Interviewer: The target is the Sigma D regulator from Gammaproteobacteria.

Its sequence is: MLESCKTAKERWGGVSEIIDRWLNERQALLVIYCKLSGLNAFDSEVDSEVLPEKIQAFCQILVDYISAGHFEVYEQLLKEGKEFNDGGLELAGKIYPKIQATTEMLLNFNDKFDTAAHCNELIDQFPSQLSVVGQALEERFTLEDQLIEVLHNAHKELVV

The starting minibinder is: SVEGWEKEAQEEIFKNLKKRLGPKANEINVRILARLFVETAKQRGASSKEEALEIFEEMAEELQ

Co-folded model of the target and the binder:
Amino acid sequence: MLESCKTAKERWGGVSEIIDRWLNERQALLVIYCKLSGLNAFDSEVDSEVLPEKIQAFCQILVDYISAGHFEVYEQLLKEGKEFNDGGLELAGKIYPKIQATTEMLLNFNDKFDTAAHCNELIDQFPSQLSVVGQALEERFTLEDQLIEVLHNAHKELVV
Amino acid sequence: SVEGWEKEAQEEIFKNLKKRLGPKANEINVRILARLFVETAKQRGASSKEEALEIFEEMAEELQ
């Protein structure tokens, strides 16, 4: 209701808070990915009933992170980019298709391992699929950092 | 292009992760993971190897 009464500095700060919460999800995602990488390395030591639960927890955080990007963070960044109109939207147009390609790869992983039944069916594929996820996340984080820089961080000194 | 302190942090984190995950861990994935940890540390404000390693150790405590 009072969004129209906010200053440019207040609006910029609101987007920063959204980004910060989202990047906390990125950290949680990274920690779980690392835990799964260790379990993968010691398959004989991992309880067959515990591994699917850990994989599903990862899938939930993965989907949450992807969704927050597409349905909240990227929209806020584009809205800010339109406000400042400083060339960031042109770069974003080149970056977004690449982010979308990583979304397809990550959601394909989620489809394969989203339930205990699927995990049990496809567990032999899990080590190689985890590698695919890691590569997709590396590319995605790099692309998202570029968006944040050009659509948000570059404006910090402009919103006095 | 990756700054020098970033490469140094990546190598230190890579060595740490290899020890934690063991000899069977896919080395390519461990390299990817080290880069991801440094990138995450940068987003959290790291601007030096020492800061990045400190943030990594905080995250690594969750690995136990």
């Amino acid at each position: 209701m009072l969004e129209s009464c906010k200053t440019a500095k207040e609006r910029w700060g609101g987007v920063s808070e959204i980004i910060d919460r989202w990047l906390n999800e990125r950290q949680a995602l990274l920690v779980i990915y690392c835990k799964l990488s260790g379990l993968n390395a010691f398959d004989s030591e991992v309880d067959s009933e515990v591994l699917p639960e850990k994989i599903q927890a990862f899938c939930q955080i993965l989907v949450d992170y992807i969704s927050a990007g597409h349905f909240e963070v990227y929209e806020q960044l584009l809205k800010e980019g339109k406000e400042f109109n400083d060339g960031g939207l042109e770069l974003a147009g080149k970056i977004y298709p690449k982010i979308q390609a990583t979304t397809e790869m990550l959601l394909n992983f989620n489809d394969k391992f989203d339930t205990a039944a699927h995990c049990n069916e496809l567990i032999d594929q899990f080590p190689s699929q985890l590698s695919v996820v890691g590569q997709a996340l590396e590319e995605r984080f790099t692309l998202e950092d570029q968006l944040i820089e050009v659509l948000h961080n570059a404006h910090k000194e402009l919103v006095v | 292009s990756v700054e020098g302190w970033e490469k140094e942090a990546q190598e230190e984190i890579f060595k740490n992760l290899k020890k934690r995950l063991g000899p069977k861990a896919n080395e390519i994935n461990v390299r990817i993971l080290a880069r991801l940890f440094v990138e995450t540390a940068k987003q959290r404000g790291a601007s030096s190897k020492e800061e990045a390693l400190e943030i990594f150790e905080e995250m690594a405590e969750e690995l136990q």

All structures and outcomes here are computed predictions, untested by experiment.

What does p.Leu63Ile do in the binder's third helix?

Designer: It is predicted to be neutral, so the parent sequence stays. Ile63 rests against the target's Cys34, but the starting design has no reliable placement on the target to compare that with.

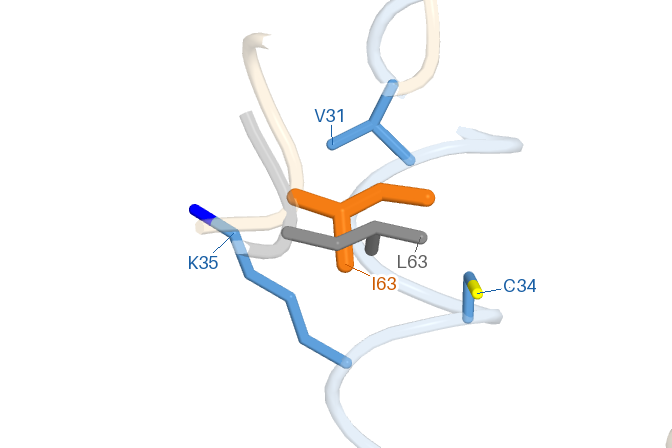
The p.Leu63Ile mutation, with the old side chain in gray, the new one in orange, and target Val31, Cys34 and Lys35 in blue. In every panel, a dashed line is a polar contact in that particular model; the text follows the consensus of the predictions, so the two can differ.

Interviewer: What about p.Leu33His/p.Leu36Val/p.Glu39Gln in the second helix?

Designer: The modelled interaction is essentially unchanged, and the mutations are not kept. Neither design docks convincingly, so contacts offer no explanation.

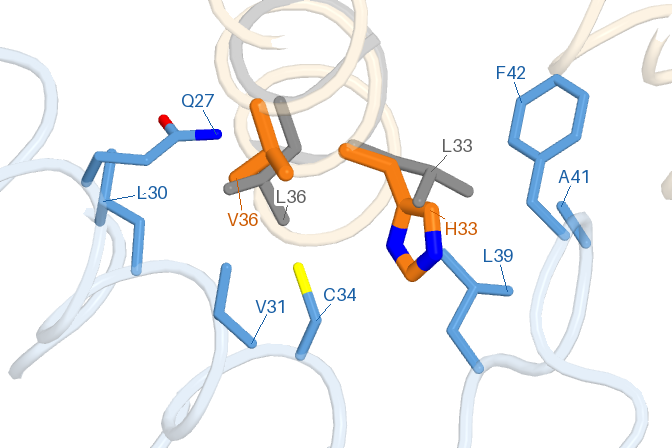
The p.Leu33His/p.Leu36Val mutations, with target residues including Leu30, Val31 and Cys34.

Interviewer: And p.Arg35Ala/p.Glu39Arg/p.Glu57Asn?

Designer: That mutant is predicted to impair binding. It redistributes charge on the second and third helices, but its placement is too uncertain to say which change matters.

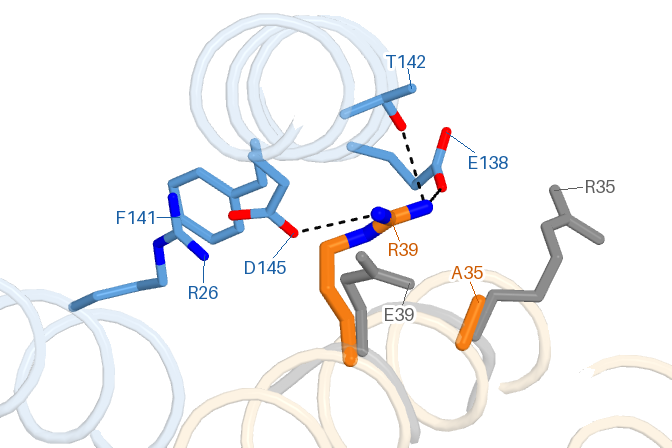
The p.Arg35Ala/p.Glu39Arg mutations, with target residues including Glu138, Phe141 and Asp145.

Interviewer: How does p.Leu36His fare alone?

Designer: It is predicted to be deleterious. A more polar side chain may cost the second helix useful hydrophobic surface, though there is no dependable complex to support that.

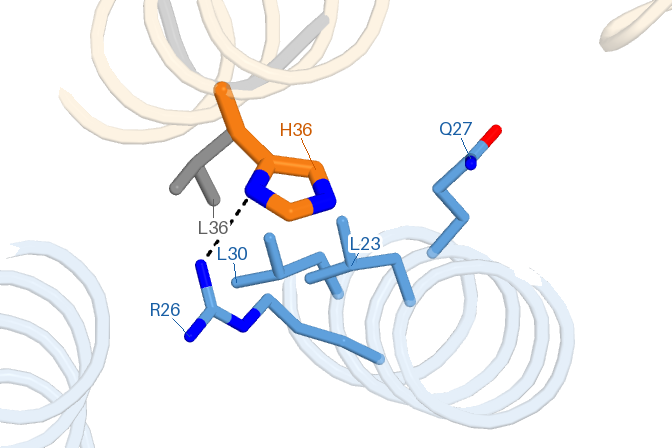
The p.Leu36His mutation, with target Leu23, Arg26, Gln27 and Leu30.

Interviewer: And p.Gln43Asn, further along that helix?

Designer: The modelled interaction gets weaker. Asparagine keeps the amide and shortens its reach, but with the docking unresolved, the cause is unclear.

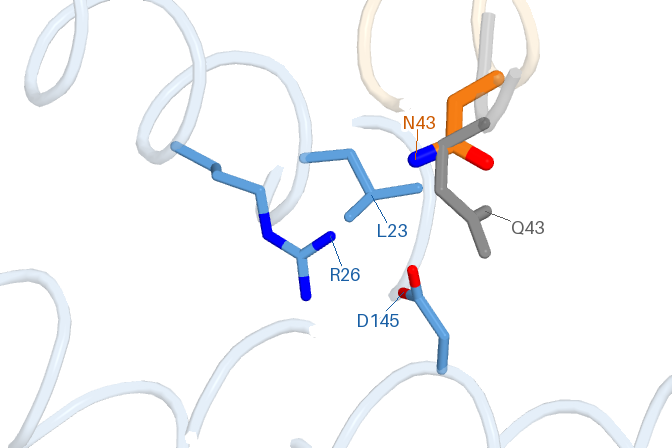
The p.Gln43Asn mutation, with target Leu23, Arg26 and Asp145.

Interviewer: What happens with p.Gly22Glu/p.Leu36Ala/p.Leu63Gln?

Designer: Binding is predicted to be impaired. A loop loses its flexible glycine and two helices each lose a leucine. The binder still has no clear position, and these effects cannot be separated.

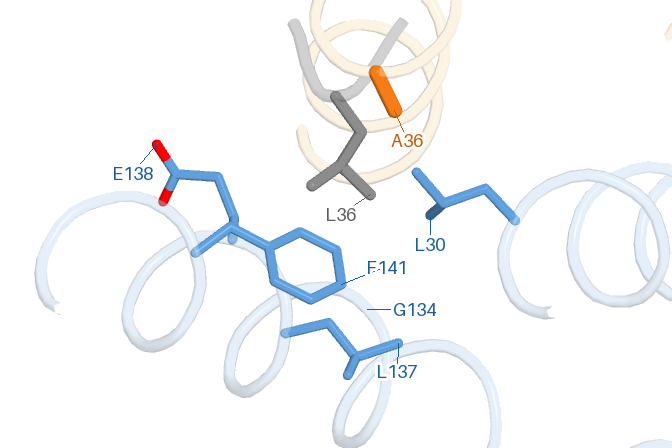
The p.Leu36Ala mutation, with target residues including Leu30, Leu137 and Phe141.

Interviewer: What about p.Asn26Asp/p.Ile28Thr/p.Phe56Tyr?

Designer: This mutant is predicted to be beneficial and becomes the parent sequence. The binder now takes a defined position, yet its Asp26, in the loop, only grazes target Ser131. Thr28 in the second helix and Tyr56 in the third make no lasting contact with the target. The mutations may act through the binder's own shape, and none can be credited alone.

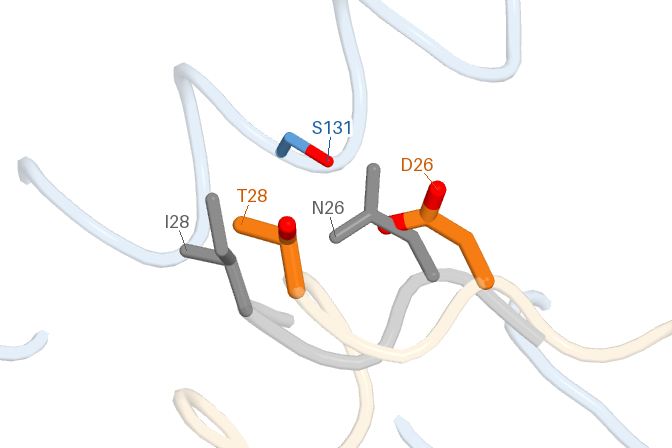
The p.Asn26Asp/p.Ile28Thr mutations, with target Ser131.

Interviewer: How does p.Arg20Glu/p.Leu21Thr/p.Leu63Phe compare with that?

Designer: The modelled interaction weakens, and the docking becomes uncertain again. In the parent sequence, Leu21 of the first helix lies against target Gly38, and Leu63 against target Cys34 and Lys35, while Arg20 has no steady partner on the target. Disturbing either leucine's fit could be responsible, as could the charge reversal.

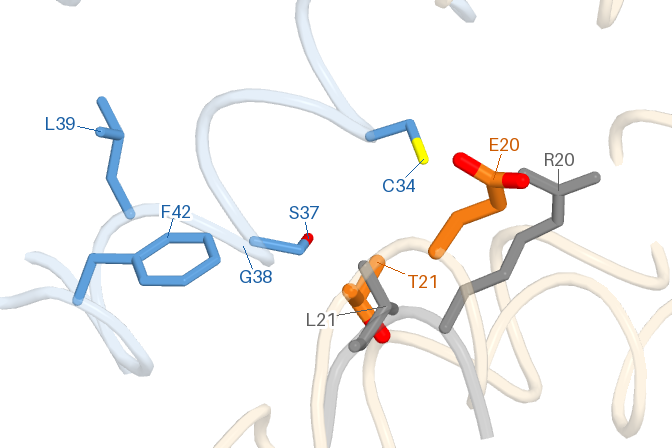
The p.Arg20Glu/p.Leu21Thr mutations, with target residues including Cys34, Ser37 and Gly38.

Interviewer: And p.Met59Ala in the third helix?

Designer: It is predicted to be strongly deleterious. Met59 leans on target Gln27, and with alanine the binder has no reliable placement. A methyl group probably cannot span the gap that the long, flexible methionine fills.

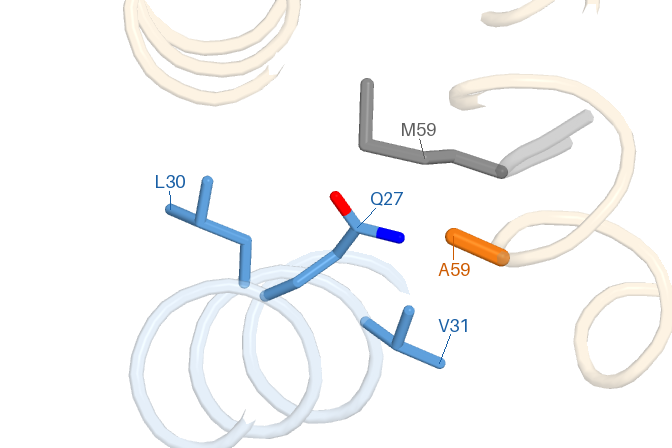
The p.Met59Ala mutation, with target Gln27, Leu30 and Val31.

Interviewer: What does p.Leu33Gln do?

Designer: It is predicted to impair binding. Glutamine keeps leucine's contacts with target Tyr33 and Cys34 and adds a hydrogen bond to target Ser37, while binder Gln43 now meets target Asp145. Those gains do not explain the result, though burying a long polar side chain may cost more than the bond repays.

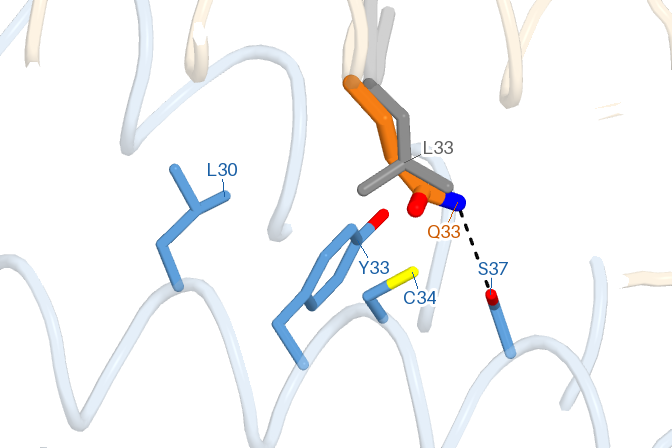
The p.Leu33Gln mutation, with target Leu30, Tyr33, Cys34 and Ser37.

Interviewer: And p.Lys24Ile in the loop?

Designer: The modelled interaction gets weaker. Lys24 only brushes target Ala41, too little to explain why the mutant loses its defined position. This loop site may simply be ill suited to a branched hydrophobic residue.

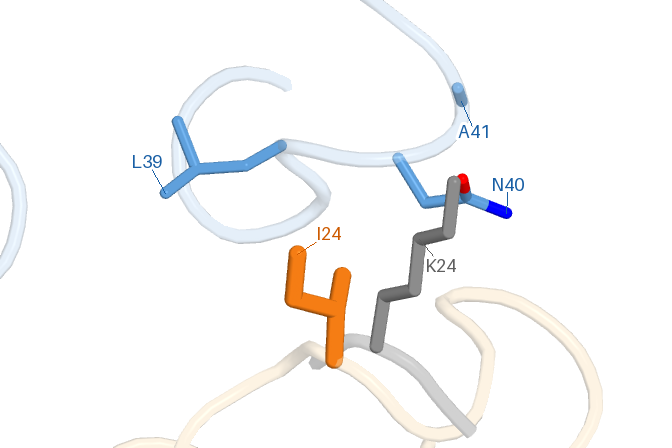
The p.Lys24Ile mutation, with target Leu39, Asn40 and Ala41.

Interviewer: What about p.Lys24Glu/p.Leu33Phe/p.Arg35Leu?

Designer: The combination is predicted to be deleterious, and the binder docks differently. Arg35's salt bridge to target Glu138 disappears, with leucine only skimming target Leu30 and Phe141. Phe33 keeps target Cys34 but trades Tyr33 for Leu39 and Ala41, and binder Glu24 makes no lasting contact. The lost charge pair plausibly contributes, but it is not isolated here.

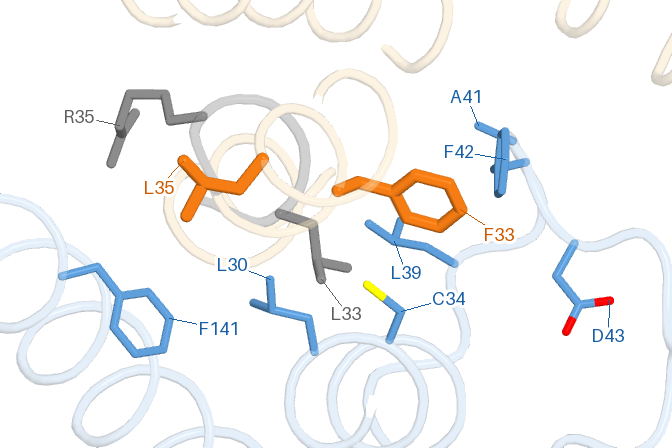
The p.Leu33Phe/p.Arg35Leu mutations, with target residues including Leu30, Cys34, Leu39 and Phe141.

Interviewer: And p.Leu21Ser/p.Glu62Arg/p.Leu63Tyr?

Designer: These are predicted to impair binding, and no dependable complex emerges. In the parent sequence, Glu62 hydrogen-bonds to target Gln27 and touches target Val31. Arginine reverses that charge, while the leucines facing target Gly38, Cys34 and Lys35 give way to a small polar residue and a bulky ring. Any of these could be the cause.

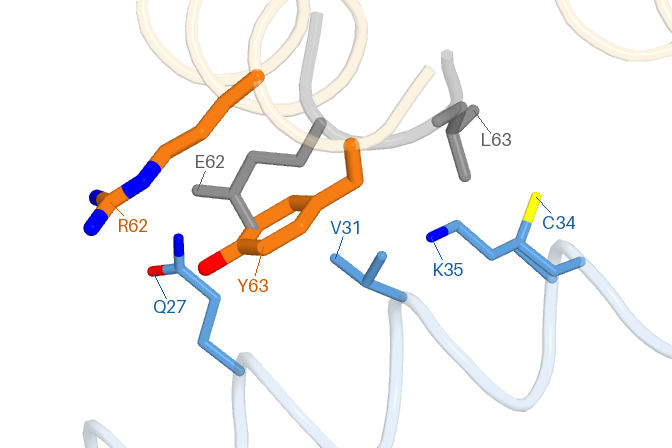
The p.Glu62Arg/p.Leu63Tyr mutations, with target Gln27, Val31, Cys34 and Lys35.

Interviewer: How does p.Phe37Ile fare in the second helix?

Designer: The modelled interaction gets much stronger, and this becomes the parent sequence. Phenylalanine presses on target Leu30 and Cys34, whereas isoleucine hardly reaches Leu30. Elsewhere, binder Asp26 gains a backbone-to-backbone hydrogen bond with target Ser37, and binder Asn29 bonds to the backbone of target Pro127 and nestles against Leu130. Binder Glu39 loses its contacts with target Phe141 and Thr142. Removing the ring may let the loop end of the helix settle closer.

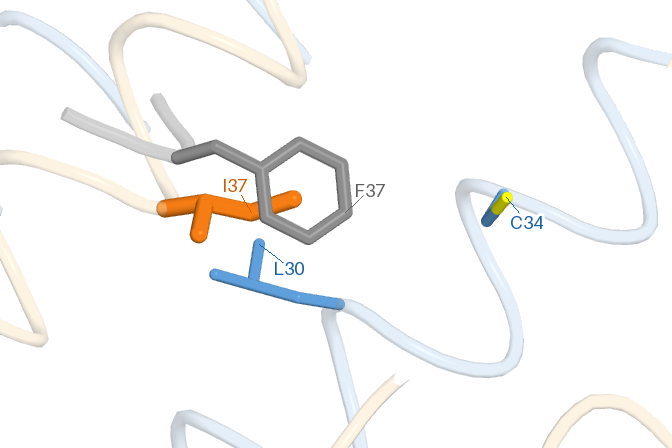
The p.Phe37Ile mutation, with target Leu30 and Cys34.

Interviewer: What does p.Asp26Pro do?

Designer: It is predicted to be highly deleterious. Proline touches target Asn40 and Phe42, but the backbone bond to target Ser37 is gone, and binder Asn29 loses its bonds to target Tyr33 and Pro127. Proline has no backbone amide hydrogen and restricts the loop, either of which could explain this. A new salt bridge from binder Lys24 to target Asp43 does not compensate.

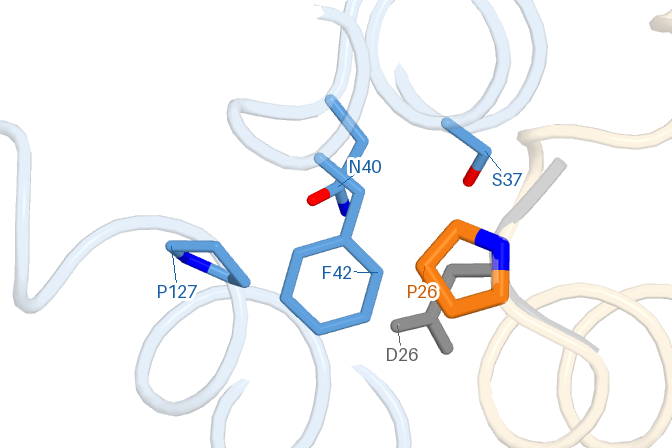
The p.Asp26Pro mutation, with target Ser37, Asn40, Phe42 and Pro127.

Interviewer: And p.Asn29Phe/p.Gln43Leu/p.Leu63Asp?

Designer: The modelled interaction becomes far weaker, and the binder shifts. Asn29 hydrogen-bonds to target Tyr33 and the backbones of Pro127 and Ser131, whereas phenylalanine merely rests on target Ser37 and Ser131. Binder position 43 moves from target Leu23, Asp145 and Ile148 to Arg26 and Gln27. Asp63 gives up leucine's packing on target Val31 and Cys34 and scarcely reaches Lys35. No single mutation can take the blame.

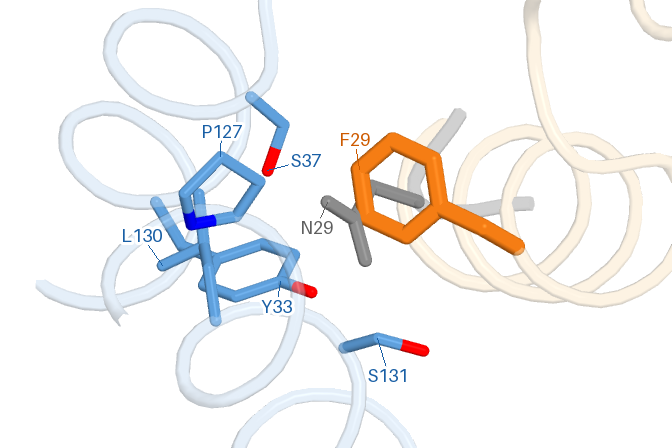
The p.Asn29Phe mutation, with target Tyr33, Ser37, Pro127, Leu130 and Ser131.

Interviewer: What about p.Asn29Tyr alone?

Designer: It is predicted to impair binding severely, leaving the docking unresolved. As with phenylalanine, a large ring replaces a compact amide early in the second helix. The site between target Tyr33, Pro127 and Ser131 probably needs asparagine's size and hydrogen-bonding geometry.

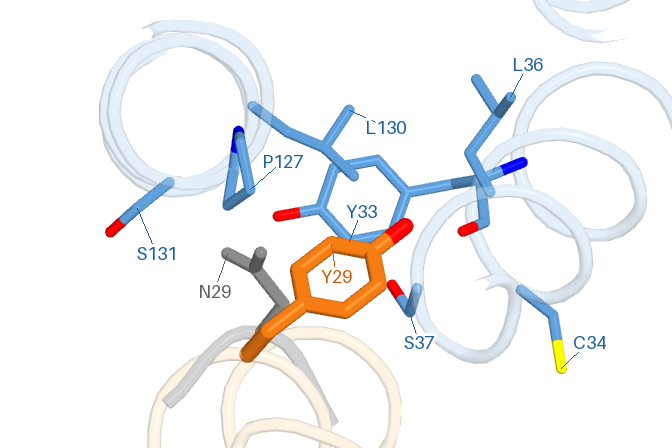
The p.Asn29Tyr mutation, with target residues including Tyr33, Pro127 and Ser131.

Interviewer: And p.Ala25Tyr in the loop?

Designer: That is predicted to be very deleterious. Alanine lightly touches target Ser37, Gly38, Asn40 and Ala41, and tyrosine grazes only Ser37 and Gly38. Binder Glu39 regains target Phe141 and Thr142, but binder Gln43 and Met59 lose target Ile148 and Val31, respectively. The ring may be too bulky here, nudging the whole binder.

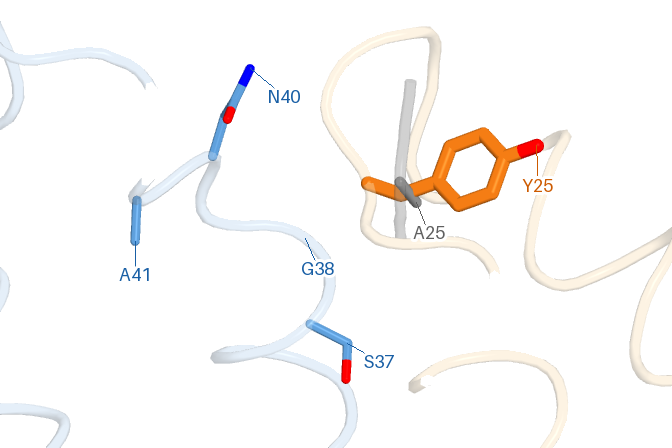
The p.Ala25Tyr mutation, with target Ser37, Gly38, Asn40 and Ala41.

Interviewer: What does p.Leu33Ser do?

Designer: It is predicted to improve binding greatly and is carried forward. Serine gives up leucine's contacts with target Leu30 and Cys34, stays against Tyr33 and hydrogen-bonds to Ser37. Binder Asn29 shifts its packing from target Tyr33 to Ser37, to which its backbone also bonds, and binder Ile32 now meets Tyr33. Binder Thr40 and Gln43 lose target Arg26 and Ile148, respectively. Glutamine also bonds to target Ser37, in an earlier parent sequence, yet is predicted to be deleterious, so serine's small size probably matters by allowing a closer approach.

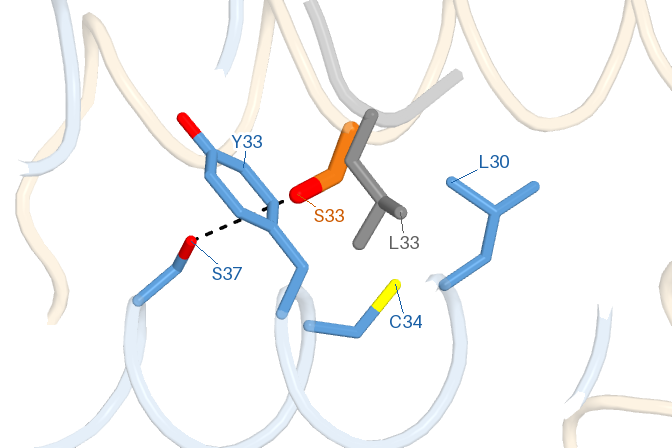
The p.Leu33Ser mutation, with target Leu30, Tyr33, Cys34 and Ser37.

Interviewer: Which design comes out best overall?

Designer: The one carrying p.Asn26Asp/p.Ile28Thr/p.Leu33Ser/p.Phe37Ile/p.Phe56Tyr. Its modelled interaction is far stronger than the starting design's, and its interface is confidently predicted.

Its sequence is: SVEGWEKEAQEEIFKNLKKRLGPKADETNVRISARLIVETAKQRGASSKEEALEIYEEMAEELQ

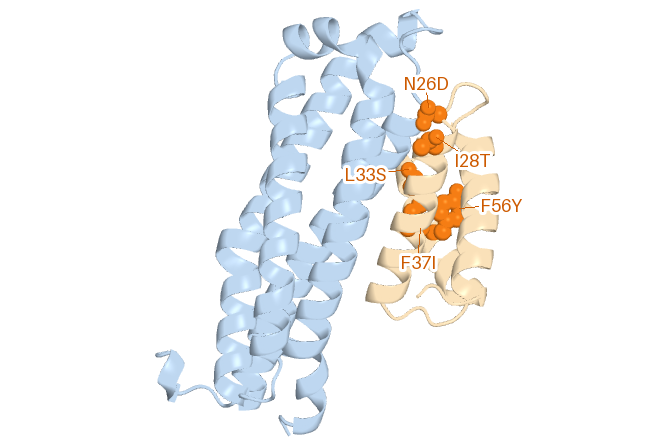
The final complex, with the target in pale blue, the binder in pale orange and side chains that differ from the start as orange spheres.

Interviewer: What does this target want from a binder?

Designer: The predictions favor a close, hydrogen-bonded fit around target Tyr33 and Ser37. On the binder, that means a backbone at position 26 able to pair with target Ser37, asparagine at 29, a small polar serine at 33, and isoleucine over phenylalanine at 37, beside target Cys34.

They also favor hydrophobic packing around this center. Binder Leu36 sits among target Leu30, Tyr33, Leu137 and Phe141, and binder Ile32 adjoins target Tyr33 and Gly134. The binder's long Met59 reaches target Gln27 and Leu30, its Leu63 covers target Val31 and Lys35, and its Leu21 covers target Gly38.

Polar contacts complete the modelled interface, though their individual worth is less certain. Binder Lys24 and Arg35 form salt bridges with target Asp47 and Glu138, respectively. Binder Glu39 hydrogen-bonds to target Thr142, binder Gln43 to target Asp145, and binder Arg44 and Glu62 to target Gln27.

The predictions disfavor aromatic rings at binder positions 25 and 29, proline at 26, glutamine at 33 and alanine at 59. Along the loop and the adjoining part of the second helix, they tend to favor compact side chains that leave their neighbors room to bond.